User: The target is a pentacotripeptide-repeat region of a PRORP domain-containing protein from Glycine subgenus Soja, and the design is a 68-residue minibinder.

Target sequence: MSPQRNDSGSVEGGGCLDCNLWDKMVGLGLKPNIVTFNALINGFCKKKMIKEARKLFDDIAEQDLVPNAITFNTMIDAFCKAGMMEEGFALCNSMLDEGIFPNVSTYNCLIAGLCRNQNVRAAKKLLNEMENYELKFFQMFPPIIA

Starting design: SEKLKKIEKLEKEFSEQAKKANKENYEQVKKDFPNLSDKEAKSLARIITSLQGPPEELEYRKQLILLQ

Predicted starting complex, target first:
């Protein structure tokens, strides 16, 4: 909670904070895993360092790891909030290519992004398609109450 | 077997339907939302297509065939 930790010696928006967890784990003999990457990516996204977050996302494959729904949704949300809708859409398609099905959170990020970028009609179209999809999903996989 | 033939037919029908729907959705998105870039329109159309013909639906229907 100290403001001086954020200002002390490190480049503001710098990669030091994002590498600190990584360096600690390696120093302890631990291998970074997808949870490690998700935490680091989320940290970069919270600081609005989207390019750095994207580079870290791309590095996941170099570690022989596979992004999961949390990984994709974190990046998609960051792109959409930054107005980078082309990148958000493309990442959602990559999610589909990897066989990871987007969920309600994924689509809500895209819809909100479209609204922020004055594409209200496209947002409404996507919302309608999502609602139809949810009806189909519940018919195929009804909630189990017992 | 007959079950495998039904599954192969279903997979082919799903693929052909998705390809046709994606082309139609892309043209409709370009027409309806001309302010989107071509890459945005392509990506959005693919997303819409996957919602209209979800991959989960194909897997569900394949399992129904196996249970017959």
């Amino acid at each position: 909670m100290s403001p001086q930790r954020n200002d002390s010696g490190s480049v503001e928006g710098g990669g030091c904070l994002d590498c600190n967890l990584w360096d600690k784990m390696v120093g302890l003999g631990l291998k970074p895993n997808i949870v490690t990457f998700n935490a680091l990516i989320n940290g970069f996204c919270k600081k609005k360092m989207i390019k750095e977050a994207r580079k870290l996302f791309d590095d996941i494959a170099e570690q022989d790891l596979v992004p999961n729904a949390i990984t994709f949704n974190t990046m998609i949300d960051a792109f959409c909030k930054a107005g980078m809708m082309e990148e958000g859409f493309a990442l959602c398609n990559s999610m589909l290519d990897e066989g990871i099905f987007p969920n309600v959170s994924t689509y809500n990020c895209l819809i909100a992004g479209l609204c922020r970028n004055q594409n209200v009609r496209a947002a409404k179209k996507l919302l309608n398609e999502m609602e139809n999809y949810e009806l189909k999903f519940f018919q195929m996989f009804p909630p189990i109450i017992a | 077997s007959e079950k495998l033939k039904k599954i192969e037919k279903l997979e082919k029908e799903f693929s052909e339907q998705a390809k046709k729907a994606n082309k139609e959705n892309y043209e409709q998105v370009k027409k309806d939302f001309p302010n989107l870039s071509d890459k945005e329109a392509k990506s959005l159309a693919r997303i819409i297509t996957s919602l209209q013909g979800p991959p989960e639906e194909l897997e569900y229907r394949k399992q129904l065939i196996l249970l017959q």

What is the site like?

Advisor: It is a mostly helical surface between the target's Met85 and Phe141, mixing hydrophobic, polar and charged side chains. Every structure and outcome here is computed, so these are plausible predictions that no measurement has verified. Each variant is built on the best design so far, called the working design, and compared with it.

User: If the starting design acquires Y60W, which direction would binding move?

Advisor: Downward, most likely. The model cannot place the binder reliably with either tyrosine or tryptophan at this position in its third helix, so no contact explains the decline.

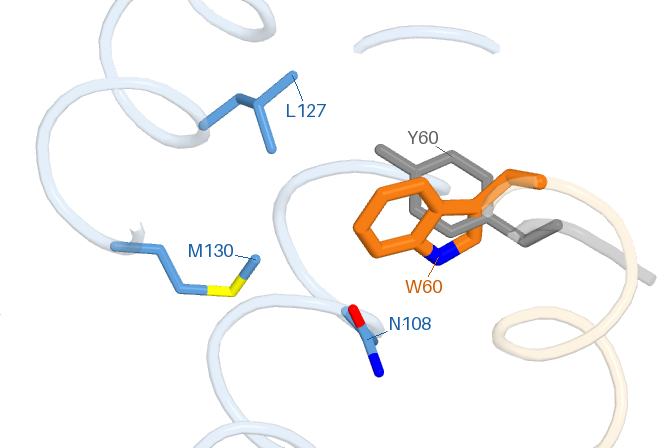
Y60W near target Asn108, Leu127 and Met130, with the old binder laid onto the new pose, the old side chain gray, the new one orange and target residues blue. The close-ups each come from a single predicted structure, whose polar contacts are dashed; the text goes by what most predictions agree on, which may be fewer bonds.

User: Is the L36M variant better, worse or the same for binding?

Advisor: Better, by prediction. The binder now settles into a defined position, where its loop residue Met36 grazes the target's Ala122. A flexible, unbranched side chain may fit more easily than leucine, though so light a contact explains little. L36M enters the working design.

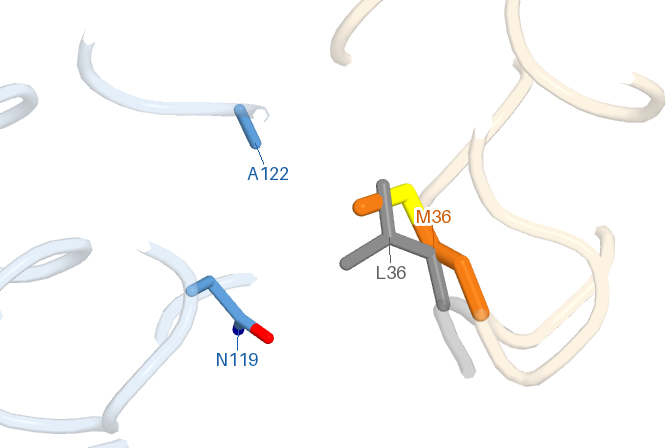
L36M beside target Asn119 and Ala122.

User: If we introduce L44I and E56W, should we expect the binder to improve?

Advisor: No, expect a steep decline, with no dependable placement. In the working design, Leu44 in the second helix rests on target Phe89, while Glu56 in the third lies against target Phe101 and Tyr133 and hydrogen-bonds to the latter. Isoleucine changes the packing shape and tryptophan replaces a carboxylate with a bulky ring; either could be responsible.

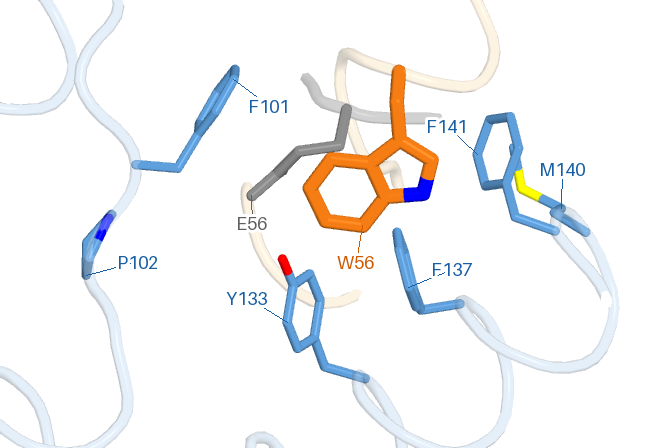
E56W among target Phe101, Pro102, Tyr133, Phe137, Met140 and Phe141.

User: Describe how the S50Y variant binds compared with the working design.

Advisor: It is predicted to bind more tightly. Ser50, in the second helix, meets only target Leu96, whereas tyrosine also reaches Pro102. Covering more nonpolar surface seems to outweigh two losses: binder Lys39's salt bridge to target Glu86, and binder Pro54's contact with target Lys136. S50Y is kept.

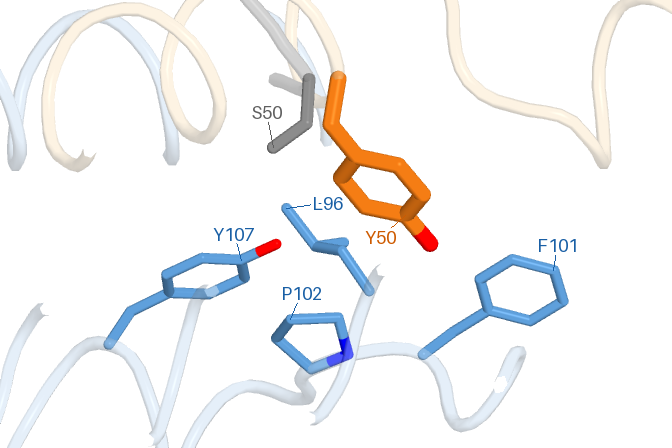
S50Y with target Leu96, Phe101, Pro102 and Tyr107.

User: Does the A21S variant lose affinity?

Advisor: Yes, it loses affinity in the model. Neither residue at this first-helix position makes lasting contact with the target, and binder Tyr50 even gains a hydrogen bond to target Tyr133. The contacts do not explain the loss, though serine generally favors helices less than alanine does.

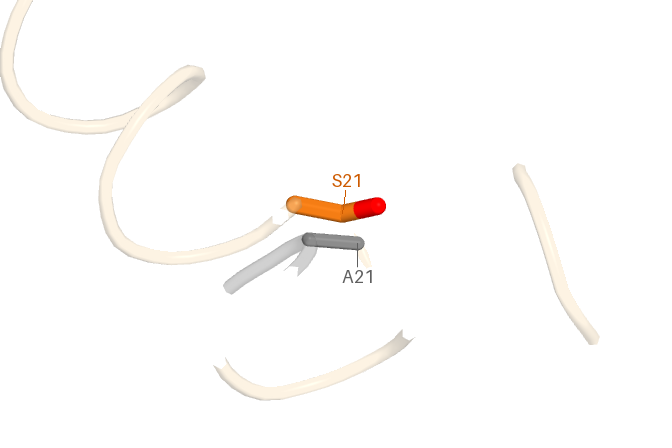
A21S, with no target residue near enough to draw.

User: Assess whether S37P, S43T and P55Q together are likely to gain or lose affinity.

Advisor: They are likely to lose a great deal, and the binder's position becomes uncertain. Beforehand, Ser37 in the loop hydrogen-bonds to target Glu86, Ser43 in the second helix sits against target Phe89, and Pro55 in the third meets target Phe101. Proline removes a hydroxyl, threonine adds a branch and glutamine replaces a rigid ring, but their effects cannot be separated.

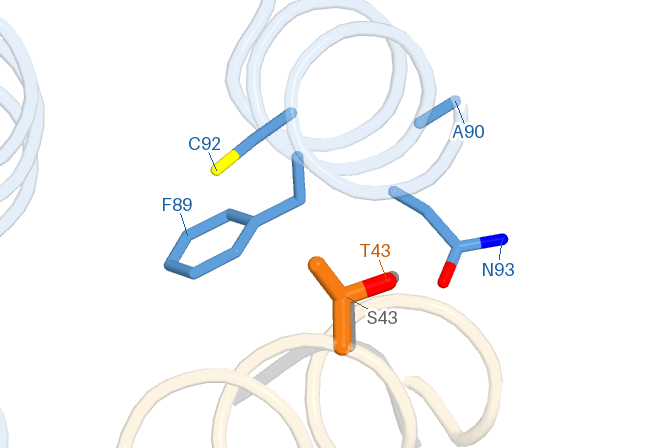
S43T near target Phe89, Ala90, Cys92 and Asn93.

User: Suppose the working design acquires K5E, V29L and S37T. Which way would binding move?

Advisor: Upward, most likely. In the first helix, position 5 has no persistent target contact with either residue, while the longer Leu29 just reaches target Lys125. Thr37 only brushes target Glu86, giving up serine's hydrogen bond, and binder Asp32 loses a backbone hydrogen bond to target Arg121. These contacts do not account for the gain, and all three mutations carry forward without individual credit.

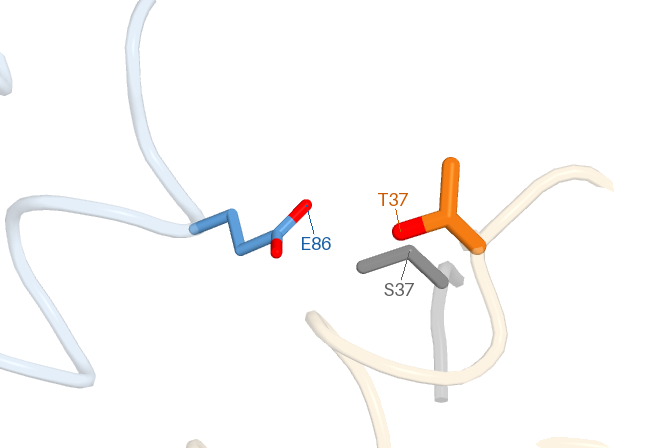
S37T next to target Glu86.

User: Is the variant with I48T, P54A and E57D better, worse or the same?

Advisor: Much worse, according to the prediction. In the second helix, Ile48 lies along target Lys125 and Glu129, but threonine keeps only Glu129. Ala54, in a loop, still meets target Tyr133. In the third helix, the shorter Asp57 retains target Met140 but loses glutamate's salt bridge to Lys136.

Binder Glu40 also comes close to the like-charged target Glu86. Together these changes may outweigh a new hydrogen bond from binder Ser43 to target Asn93 and new packing of binder Tyr50 against target Phe101.

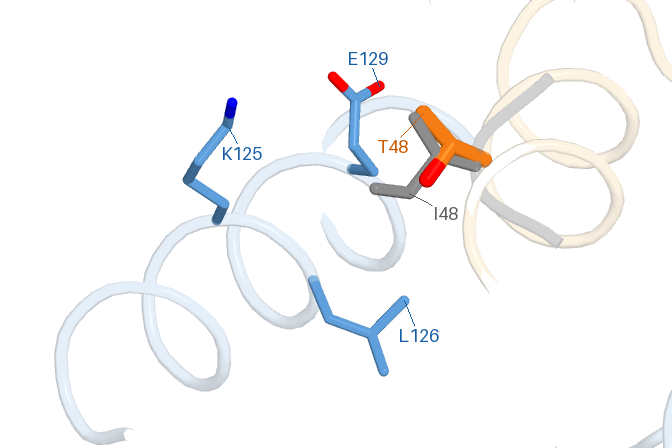
I48T beside target Lys125, Leu126 and Glu129.

User: With F33A and L44F, should we expect an improvement?

Advisor: Yes, improvement is expected. Leu44 contacts target Phe89 and Leu126, and phenylalanine adds Leu114 and Ala122, plausibly filling this hydrophobic patch better. In the loop, Phe33 lies against target Arg121 and Ala122, whereas alanine only skims Asn119. Binder Asp32 gains packing with target Arg121, and binder Met36 with target Phe89 and Asn119.

Removing one ring may make room for the other, though neither mutation is tested alone. Both join the working design.

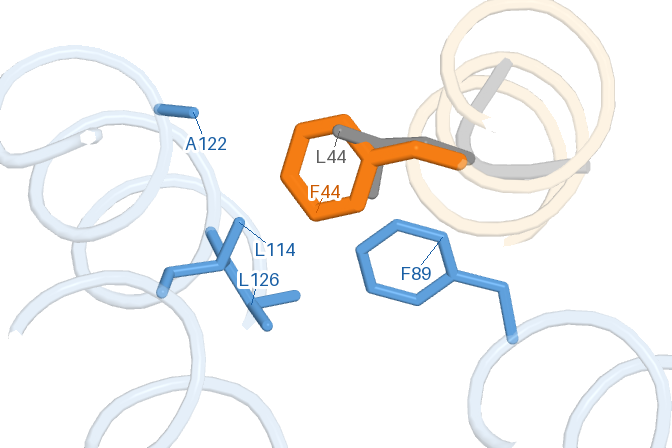
L44F among target Phe89, Leu114, Ala122 and Leu126.

User: How does the R46S variant bind compared with the working design?

Advisor: It is predicted to bind far more weakly. Arg46 extends from the second helix across target Asn93 to form a salt bridge with Asp97. Serine hardly reaches Asn93 and loses the bridge, suggesting that length and positive charge matter here.

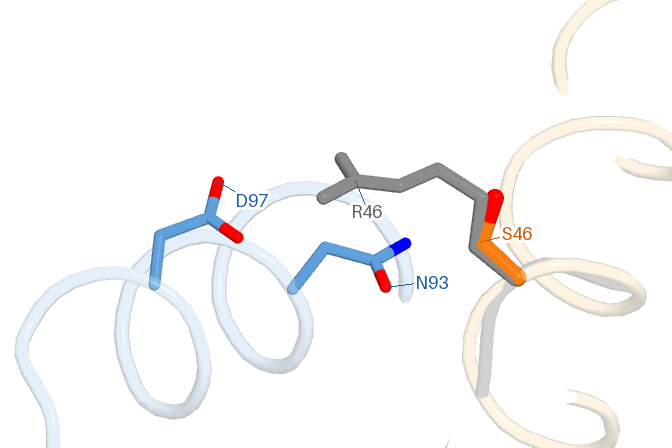
R46S with target Asn93 and Asp97.

User: Does the variant with D32W, Q52K and P54W lose affinity?

Advisor: Yes, the predicted loss is large, and no reliable binding arrangement emerges. In the working design, Asp32 in the first helix forms a salt bridge with target Arg121. Gln52 in the second hydrogen-bonds to target Glu129 and has a backbone hydrogen bond with target Lys136, while Pro54 rests on target Tyr133. Two bulky rings and an added positive charge disturb these positions at once, so blame cannot be assigned.

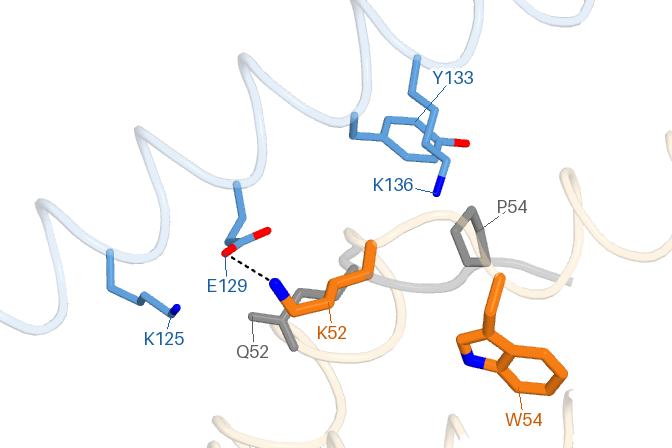
Q52K and P54W near target Lys125, Glu129, Tyr133 and Lys136.

User: Assess whether D32Y alone is likely to gain or lose affinity.

Advisor: It is likely to lose heavily, leaving the model unsure where the binder sits. Tyrosine is uncharged and much larger than aspartate, so it probably cannot replace the close ionic pairing with target Arg121.

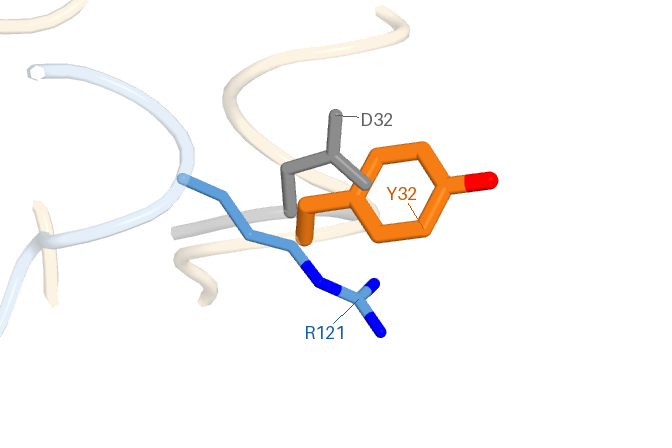
D32Y by target Arg121, with the variant laid onto the earlier design's pose.

User: If the working design takes D32E and R46E, where would binding go?

Advisor: Sharply downward, most likely, with no trustworthy placement. Glu32 keeps the charge that pairs with target Arg121 but is longer, while Glu46 puts an acid where arginine pairs with target Asp97. Given R46S, the charge reversal could be enough, so the effect of D32E remains unknown.

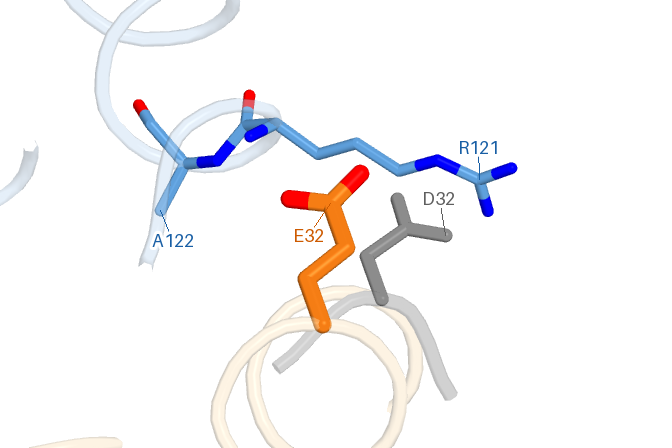
D32E near target Arg121 and Ala122, with the variant laid onto the earlier design's pose.

User: Is the variant with R46A and E56W better, worse or the same?

Advisor: It is predicted to be far worse, and its position is unresolved. Alanine cannot form Arg46's salt bridge to target Asp97, and tryptophan cannot accept a hydrogen bond from target Tyr133 as Glu56 can. Both variants containing E56W fare badly, but each includes another mutation that could explain the result.

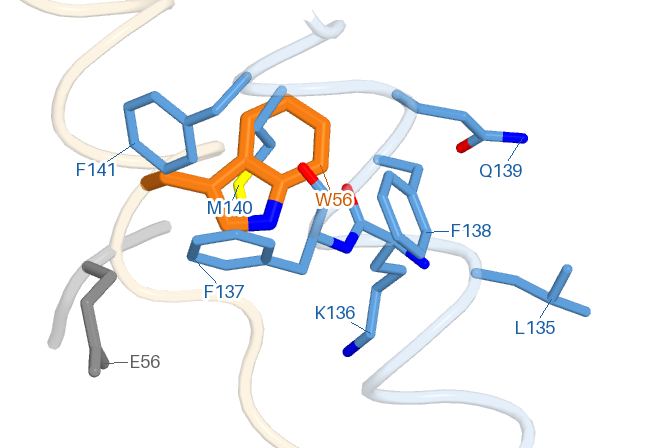
E56W near target residues Leu135 through Phe141, with the variant laid onto the earlier design's pose.

User: Should we expect Q52N to improve the binder?

Advisor: No, expect a large decline and an uncertain placement. Gln52 both lies against target Glu129 and hydrogen-bonds to it, besides making the backbone bond with target Lys136. Asparagine has the same amide but is one carbon shorter, so reach is probably important.

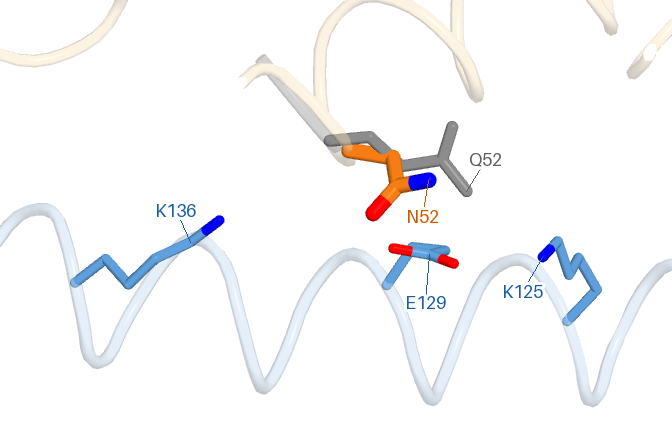
Q52N with target Lys125, Glu129 and Lys136.

User: Describe how the variant with E40I and I48Y binds.

Advisor: Its modelled binding is much weaker. In the second helix, Ile40 keeps glutamate's contacts with target Glu86 and Phe89 and adds Met85. Tyr48 keeps target Lys125 and Glu129 but loses isoleucine's contact with Leu126.

Binder Thr37 gains a hydrogen bond to target Glu86, and binder Arg46 gains one to target Asn93 plus contact with Leu96. However, the binder's Met36 leaves Phe89, its Glu56 leaves Phe101, and its Gln52 loses the hydrogen bond to Glu129. The helix may be seated differently, through either mutation or both.

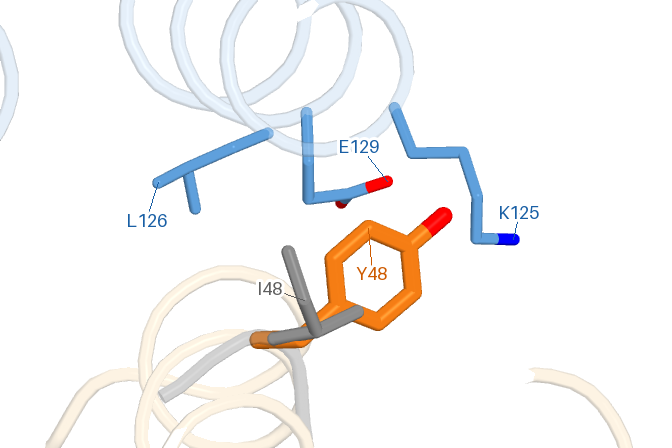
I48Y beside target Lys125, Leu126 and Glu129.

User: Does the M36L variant lose affinity?

Advisor: Yes, a loss is predicted. Met36 nestles against target Phe89 and Asn119, whereas leucine only grazes Leu114 and Asn119. Binder Ile47 gains contact with target Tyr107, apparently without compensating. This agrees with L36M and suggests that methionine's reach and flexibility suit this spot.

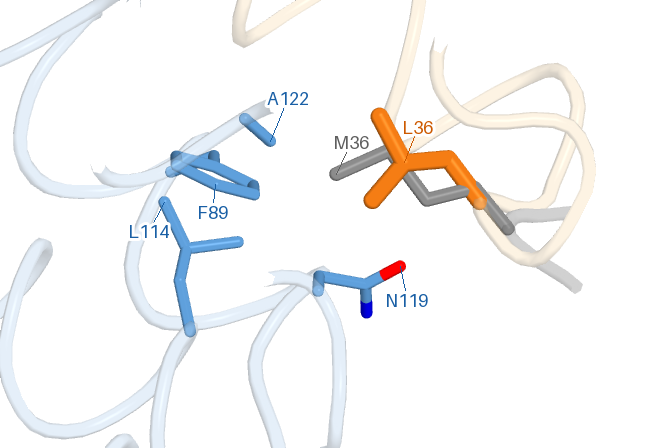
M36L among target Phe89, Leu114, Asn119 and Ala122.

User: Assess whether E40R with L51N is likely to gain or lose affinity.

Advisor: It is likely to lose substantially, with no clear binding position. Leu51, in the second helix, fits among target Tyr107, Glu129, Met130 and Tyr133, a largely nonpolar setting that probably suits asparagine poorly. Arg40 might pair with target Glu86 but could disturb glutamate's packing against Phe89. Neither effect is isolated.

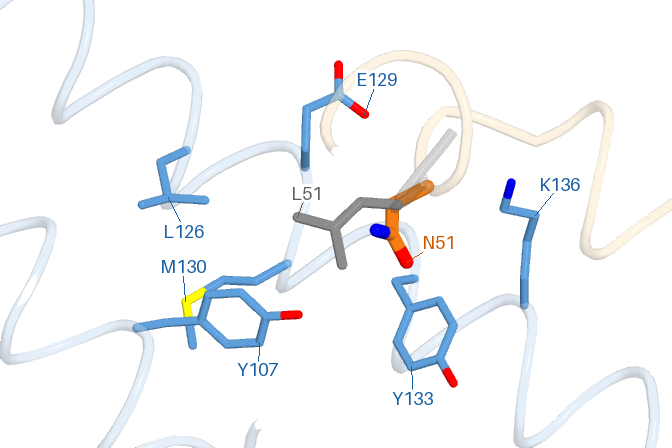
L51N among target Tyr107, Leu126, Glu129, Met130, Tyr133 and Lys136, with the variant laid onto the earlier design's pose.

User: Which design comes out best overall?

Advisor: The working design carrying K5E, V29L, F33A, L36M, S37T, L44F and S50Y. It is predicted to bind far better than the start, with a confidently modelled interface.

Final sequence: SEKLEKIEKLEKEFSEQAKKANKENYEQLKKDAPNMTDKEAKSFARIITYLQGPPEELEYRKQLILLQ

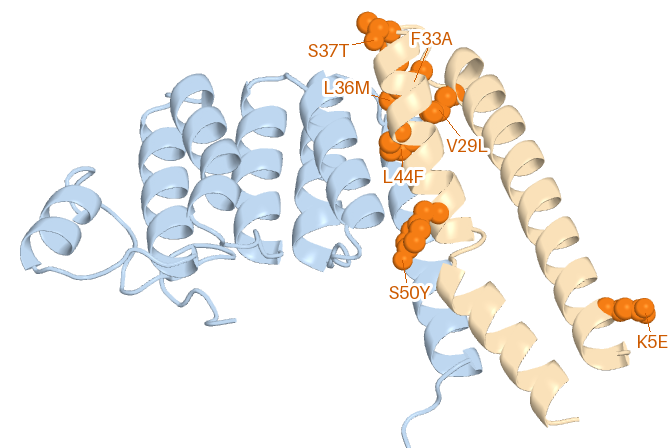
The whole final complex, with the target pale blue, the binder pale orange and side chains that differ from the start as orange spheres.

User: What does this target want from a binder?

Advisor: The predictions favor a second helix that lays hydrophobic side chains along the site. Binder Phe44 sits among target Phe89, Leu114, Ala122 and Leu126, Ile47 against Phe89 and Cys92, Ile48 against Leu126, and Leu51 among Tyr107, Met130 and Tyr133. Single mutations support an aromatic Tyr50 over target Leu96 and a flexible Met36 beside target Phe89 and Asn119.

Around that core, they favor polar side chains of matching charge and length: binder Asp32 for target Arg121, Arg46 for Asp97 and Gln52 for Glu129. The binder's third helix adds Glu56 for target Tyr133, Glu57 for Lys136 and Tyr60 against Met140, though their individual importance is less certain.

The clearest things to avoid are tyrosine in place of Asp32, a shortened Arg46 or Gln52, and leucine at 36. Serine at 21 is also disfavored, as is tryptophan at 60 in the starting design. Polar residues at 48 or 51 and bulky rings at 48, 54 or 56 look risky, but that evidence comes only from combined mutations.